Researcher: How does a nanobody grip a surface where exposed charges surround a greasy patch? The target is a DUF6538 domain-containing protein from Pacificimonas flava.

Target: MPGPWPHPRSGMFYFRKAIPKDLRPWFEGRHEVKISLQTSDLELARARYAELDAECRQKLILAKSASSHT

Starting nanobody: QVQLQESGGGLVQAGGSLRLSCAASGRTDSIFAMGWFRQAPGKEREFVATILWIIGSTYYTDSVKGRFTISRDNAKNTVYLQMNSLKPDDTAVYYCAAIVRYVTDRYRPSNYDYWGQGTQVTVSS

Modelled complex:
Amino acid sequence: MPGPWPHPRSGMFYFRKAIPKDLRPWFEGRHEVKISLQTSDLELARARYAELDAECRQKLILAKSASSHT
Amino acid sequence: QVQLQESGGGLVQAGGSLRLSCAASGRTDSIFAMGWFRQAPGKEREFVATILWIIGSTYYTDSVKGRFTISRDNAKNTVYLQMNSLKPDDTAVYYCAAIVRYVTDRYRPSNYDYWGQGTQVTVSS
């Protein structure tokens, strides 16, 4: 389910995206990108999610391209 | 609290290279982004480069694109600025800075929470 993940106790939203195993070297070995959106307001969380999602997708595309050449 | 310590500045001839380092200590688990700014005598502090700490996405001011590279080593809590093809116009005090909040405008100095002391870079013709 794409979109902000609400922390069950605080209601604070998070950006979460799993990193494919073969691309983890490009993310310091992380299995997942997990970043607080620092808000419990869903509309603000959606806006911040969209920004980080675009950043993360672009980074993954670059990592996939570099991985194919190595 | 986050403490930042720059190193690697110095005097270099035009066309040369330098690598700046900035080590972060303290509550580094809260870092959202790190950046480099510079200030020449009589000028305002200007944006050079920034990197999203976890994702690793990078952004540069136009005058340094293709010549400067920002990178980070999360394990060492260190951000780097590799400066190639240096020009006299690059002469300035270079500052490392960190954001620990969610901020979309990462180009403005006023949005950075913590600052290093600065390191002098002088490029002679």

Modeller: It needs to cover hydrophobic side chains while giving nearby charges partners. Here the binder's CDR1 and CDR2 loops meet target Ile35 and Leu52, while CDR2 and CDR3 face a helix bearing Glu51, Glu55 and Lys59. Numbering is sequential along each chain. All structures and outcomes here are computed predictions of the interface, not measurements.

Researcher: Take binder Gly56 to Asn in CDR2, with Arg106 to Phe in CDR3. The glycine backbone hydrogen-bonds to target Lys59, and the arginine forms salt bridges with Glu51 and Glu55.

Modeller: The design scores far below the starting baseline, with no reliable placement on the target. Phenylalanine cannot pair with glutamates, a plausible cost, but either edit could be responsible.

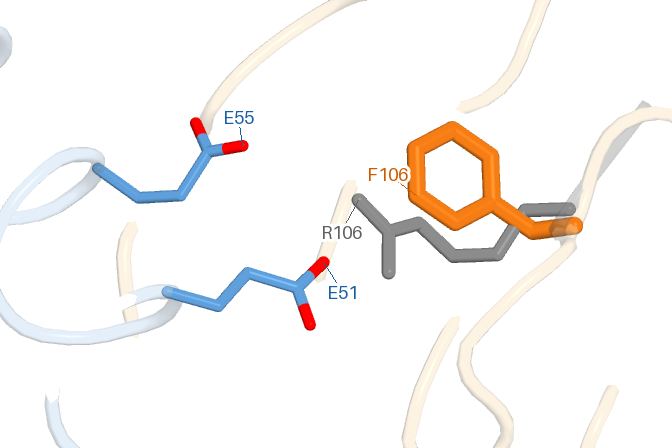
Arg106 to Phe overlaid on the baseline pose near Glu51 and Glu55, with the old side chain gray, the new orange and target residues blue. Only one of the repeated predictions is pictured each time, with dashes for its possible hydrogen bonds; the description keeps to bonds found in a majority of the models.

Researcher: What about Thr104 to Asn in CDR3? The threonine rests against target Glu51.

Modeller: Predicted binding is essentially unchanged, so threonine stays. Asparagine only grazes Glu51, suggesting that the original packing contributes little.

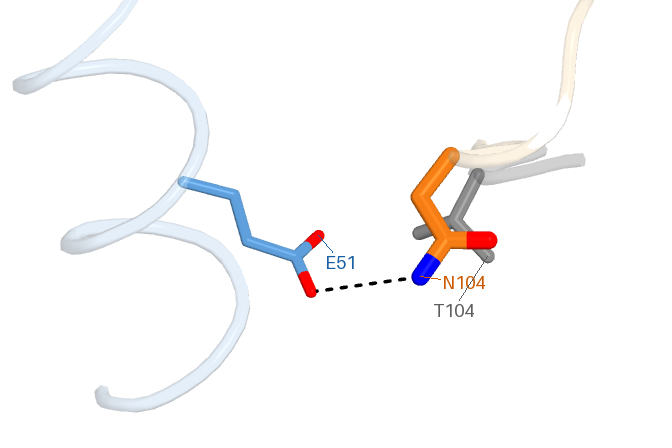
Thr104 to Asn beside target Glu51.

Researcher: And Tyr102 to Asp in CDR3? The tyrosine lies against target Gln38, Arg48, Glu51 and Leu52, hydrogen-bonding to Glu51 and the Arg48 backbone. Its own backbone bonds to Gln38.

Modeller: Predicted affinity falls sharply, and no dependable complex emerges. Aspartate probably cannot fill the ring's space, and it brings negative charge toward Glu51.

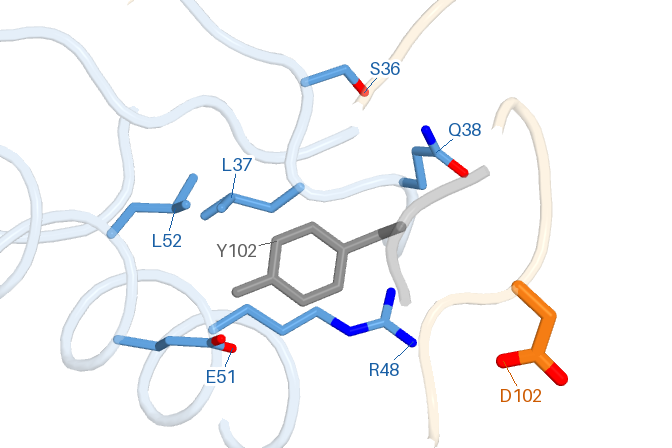
Tyr102 to Asp overlaid on the baseline pose among target Gln38, Arg48, Glu51 and Leu52.

Researcher: How does Thr104 to Ser fare, at the position touching target Glu51?

Modeller: It comes out ahead in the prediction and becomes the baseline. Serine hydrogen-bonds to Glu51; without threonine's methyl group, its hydroxyl may approach the carboxylate more easily.

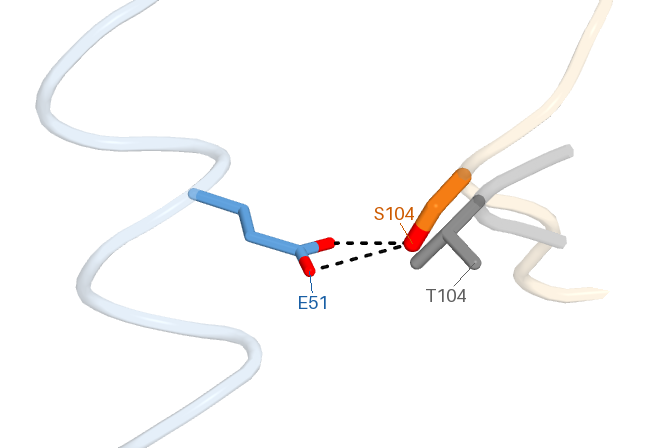
Thr104 to Ser beside target Glu51.

Researcher: Consider binder Leu52 to Phe in CDR2, with Tyr102 to Arg. The leucine contacts target Glu55, and the tyrosine sits between Gln38 and the helix.

Modeller: Predicted binding is greatly reduced, and the docking is uncertain. Phenylalanine might crowd the helix, or arginine might replace the ring poorly; this pair cannot separate those effects.

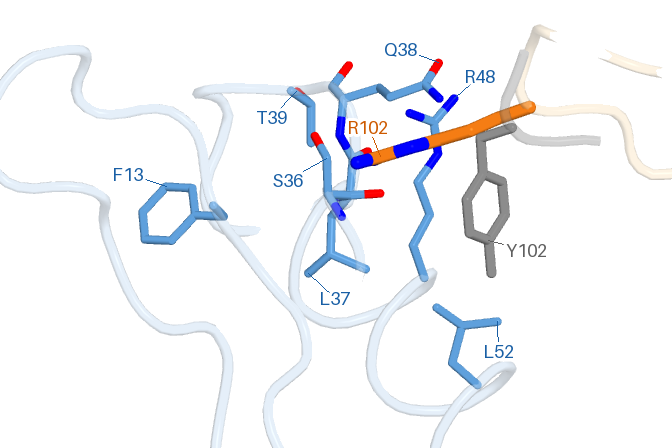
Tyr102 to Arg overlaid on the baseline pose near target Gln38, Arg48 and Leu52.

Researcher: What does Thr58 to Pro do? This CDR2 threonine has no persistent target contact.

Modeller: The design scores about level with the baseline and is not kept. Proline makes no steady contact either. Binder Ile55 gains a backbone bond to target Lys59, while binder Arg72 nears that like charge and Asn74 loses its hold on Glu28. These shifts may cancel.

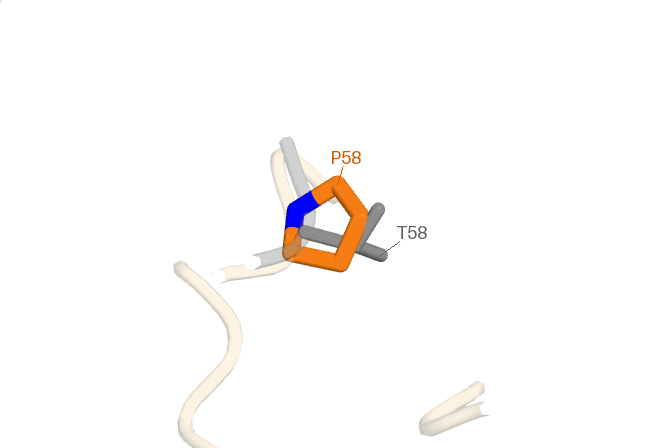
Thr58 to Pro, with no target residue close enough to draw.

Researcher: And Ser57 to Asp in CDR2? The serine hydrogen-bonds to target Glu55, including its backbone.

Modeller: Predicted affinity is much lower, with no convincing bound arrangement. Replacing a hydrogen-bond donor with a carboxylate probably sets up repulsion against Glu55.

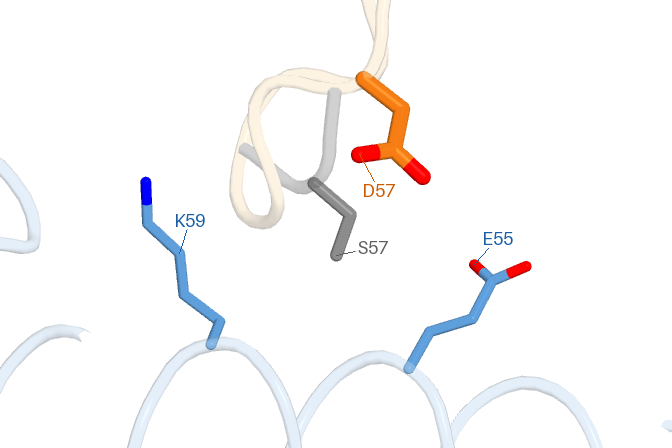
Ser57 to Asp near target Glu55 and Lys59.

Researcher: What about Gly56 to Arg? In this baseline the glycine only brushes target Lys59.

Modeller: It comes out far behind in the prediction, although arginine forms a salt bridge with Glu28 and a backbone bond to Lys59. Binder Ile54 loses contact with target Arg30, and Asn74 loses its backbone bond to Glu28. A side chain here may disturb the loop's fit, outweighing the new charge pair.

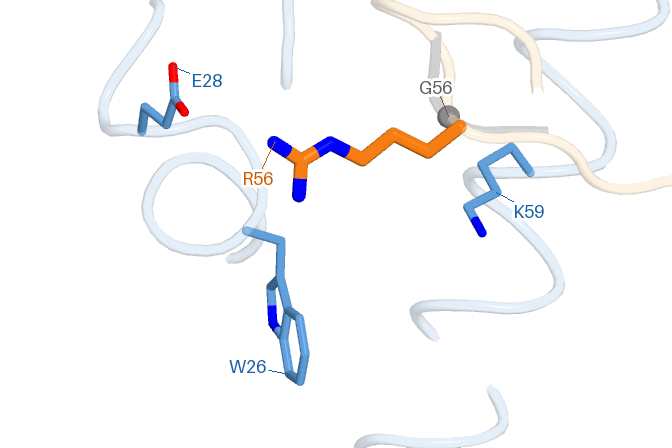
Gly56 to Arg near target Trp26, Glu28 and Lys59.

Researcher: Suppose Tyr102 to Arg comes alone, replacing the ring against target Arg48 and Leu52?

Modeller: Predicted affinity drops steeply, and the binding geometry is unresolved. So this edit is damaging even without Phe52. Arginine could in principle pair with Glu51, but it likely fits the ring's space poorly and may repel Arg48.

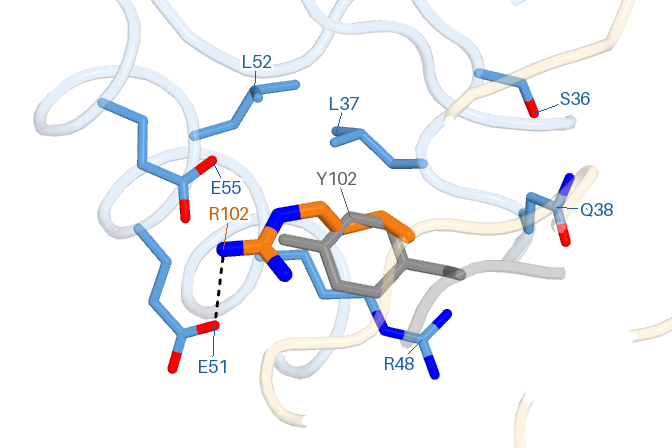
Tyr102 to Arg among target Gln38, Arg48, Glu51 and Leu52.

Researcher: Take Tyr107 to Arg with Asn111 to Ser, both in CDR3. Neither original residue consistently touches the target.

Modeller: Predicted binding is improved, and both edits enter the baseline. The new residues make no lasting contact either, so contacts don't explain the gain, and neither edit can be credited alone.

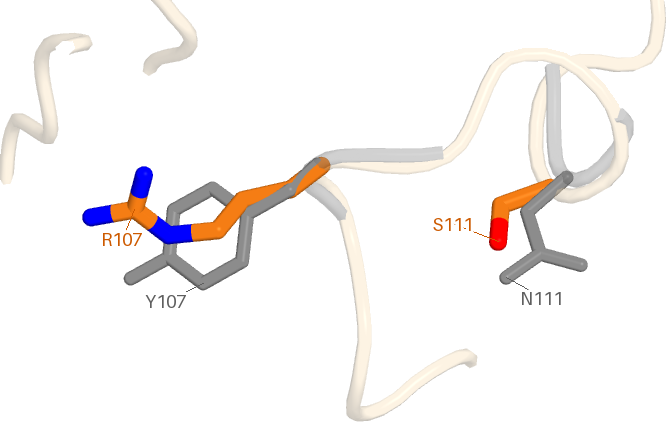
Tyr107 to Arg and Asn111 to Ser, with no target residue close enough to draw.

Researcher: How does Tyr102 to Asp do on this baseline? The tyrosine still contacts target Gln38, Arg48, Glu51 and Leu52.

Modeller: It scores far below the baseline, again without a trustworthy pose. The other CDR3 edits apparently cannot compensate for the missing ring.

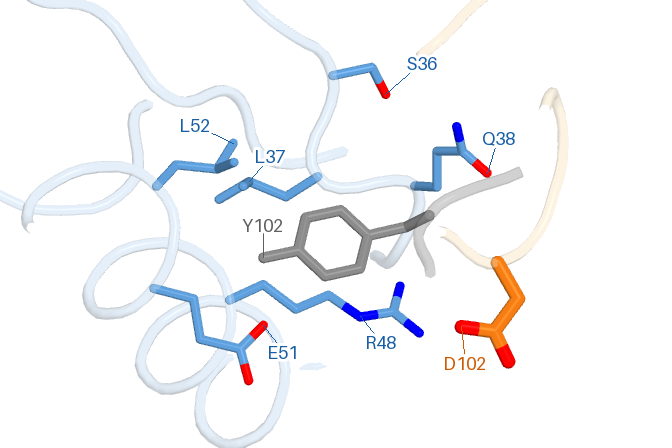
Tyr102 to Asp overlaid on the baseline pose near target Gln38, Arg48, Glu51 and Leu52.

Researcher: And Ser57 to Leu, where the serine hydrogen-bonds to target Glu55?

Modeller: Predicted affinity rises, and leucine joins the baseline. It lies along Glu55, Gln58 and Lys59, whose polar tips sit on hydrocarbon stems. Covering those stems probably outweighs the lost hydrogen bond. The gain comes even though binder Ile55 loses contact with target Leu52 and Glu55, Tyr102 stops leaning on Gln38, and Arg72 approaches Lys59.

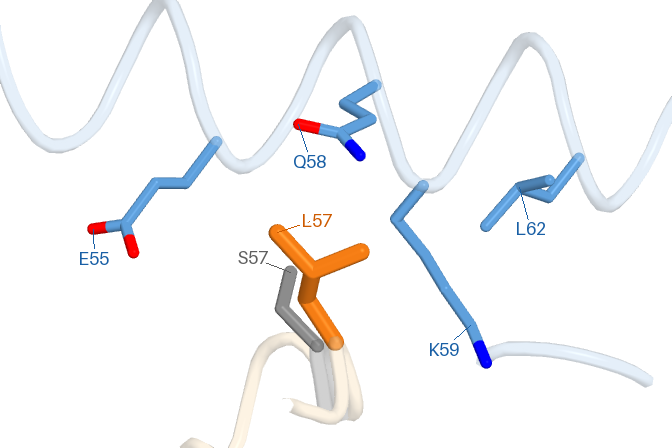
Ser57 to Leu beside target Glu55, Gln58, Lys59 and Leu62.

Researcher: What about Leu57 to Tyr with Tyr102 to Ser? The leucine covers that helical stretch, and the tyrosine meets target Arg48, Glu51 and Leu52.

Modeller: Predicted binding is severely reduced, with no settled placement. Losing Tyr102 could suffice, judging by its other replacements, so this says little about tyrosine at 57.

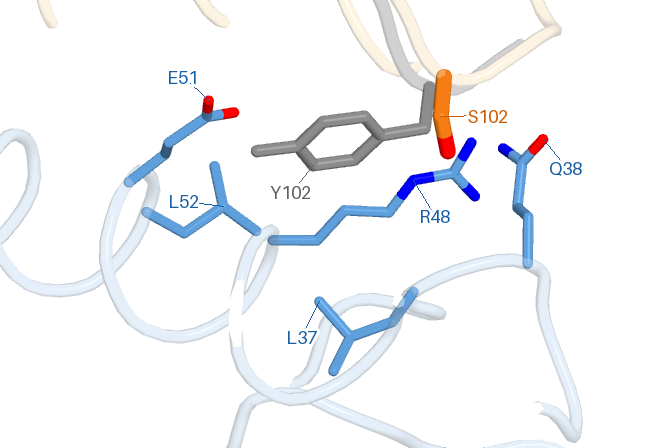
Tyr102 to Ser overlaid on the baseline pose near target Gln38, Arg48, Glu51 and Leu52.

Researcher: And Tyr102 to Lys, given the tyrosine's hydrogen bonds to target Glu51 and the Arg48 backbone?

Modeller: The design lands far behind in the prediction and cannot be placed reliably. With either charge faring badly, the site seems to need tyrosine's flat ring and hydroxyl.

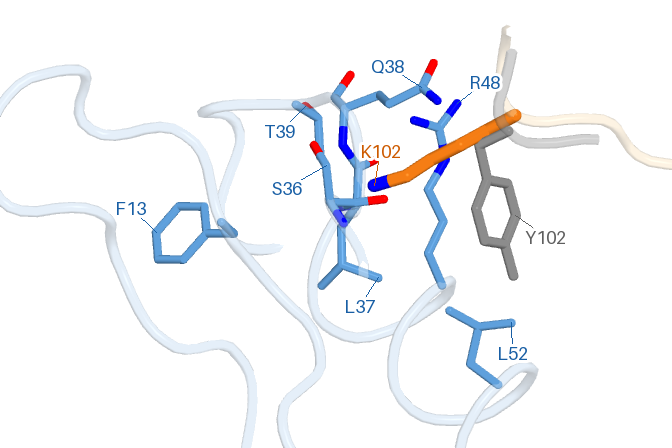
Tyr102 to Lys overlaid on the baseline pose near target Gln38, Arg48 and Leu52.

Researcher: Consider Leu57 to Ser with Ser104 to Thr. The leucine touches target Glu55, Gln58 and Lys59; the serine bonds to Glu51.

Modeller: Predicted affinity is far lower. Ser57 bonds to Glu55 again, binder Ile55 and Tyr59 regain packing on the helix, and Thr104 both touches and bonds to Glu51. The drop fits with undoing two favorable edits, though their shares are unknown. It also suggests that a Glu51 hydrogen bond alone does not explain serine's earlier advantage.

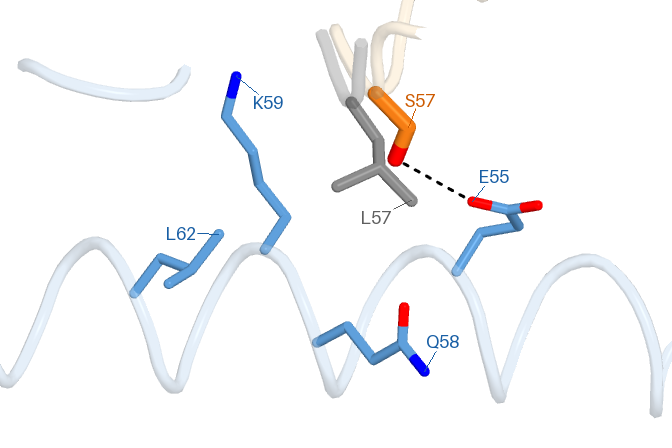
Leu57 to Ser beside target Glu55, Gln58, Lys59 and Leu62.

Researcher: What about Val100 to Lys with Ser104 to Lys, both in CDR3? The valine backbone bonds to target Gln38, and the serine to Glu51.

Modeller: Predicted binding is about the same, so the baseline stands. Lys100 keeps the backbone bond, and Lys104 lies against Glu51 in a salt bridge, while binder Ile54 loses contact with target Val33. An exposed charge pair may gain little over hydration, or the edits may offset each other.

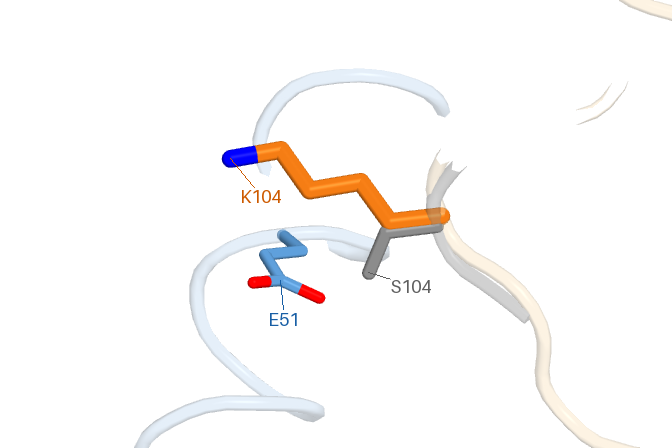
Ser104 to Lys beside target Glu51.

Researcher: And Leu57 to Pro with Ser104 to Ala, changing the leucine along target Glu55, Gln58 and Lys59 and the serine bonded to Glu51?

Modeller: It scores far below the baseline, and no credible complex forms. Proline may distort CDR2, and alanine lacks the hydroxyl; either could contribute.

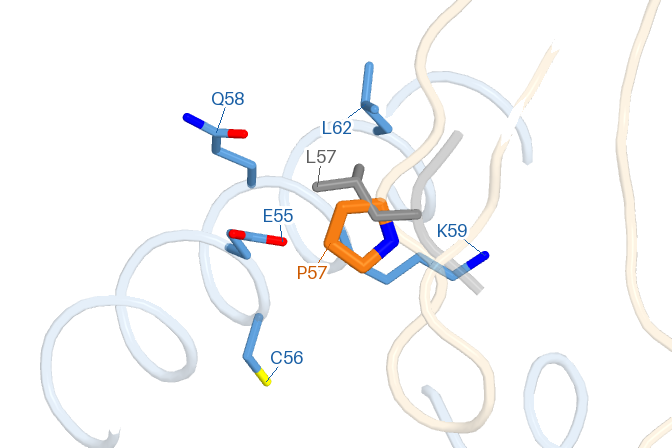
Leu57 to Pro near target Glu55, Gln58 and Lys59.

Researcher: Which design is best overall?

Modeller: The one carrying Ser57 to Leu, Thr104 to Ser, Tyr107 to Arg and Asn111 to Ser. It scores far above the start, with a confidently predicted interface.

Final nanobody: QVQLQESGGGLVQAGGSLRLSCAASGRTDSIFAMGWFRQAPGKEREFVATILWIIGLTYYTDSVKGRFTISRDNAKNTVYLQMNSLKPDDTAVYYCAAIVRYVSDRRRPSSYDYWGQGTQVTVSS

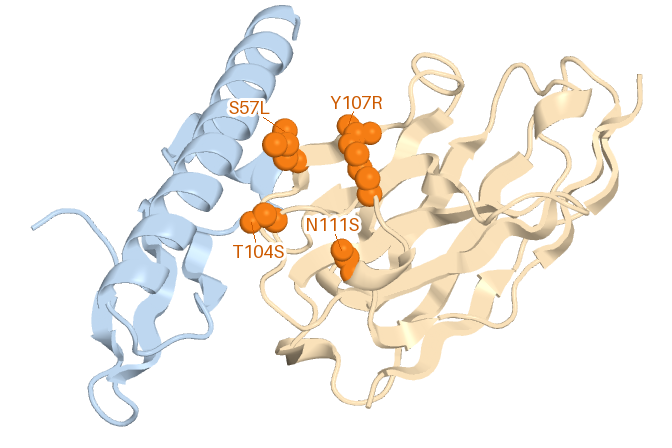
The final complex, with the target pale blue, the binder pale orange and the changed side chains as orange spheres.

Researcher: So what does this target want from a binder?

Modeller: The predictions favor tyrosine at binder position 102, against target Arg48 and Leu52 and bonded to Glu51. They favor leucine at 57 along the helix, a small hydroxyl at 104 facing Glu51, and glycine at 56. Arg107 and Ser111 help as a pair, for unclear reasons.

The modelled interface also uses hydrophobic Phe32, Ile54 and Ile55 around target Ile35, with Tyr59 and Arg106 engaging Glu55, though no edit isolates their contributions.

The predictions argue against charged replacements for Tyr102, an acid at 57 beside Glu55, and arginine at 56. Here they favor a close fit over simply adding salt bridges.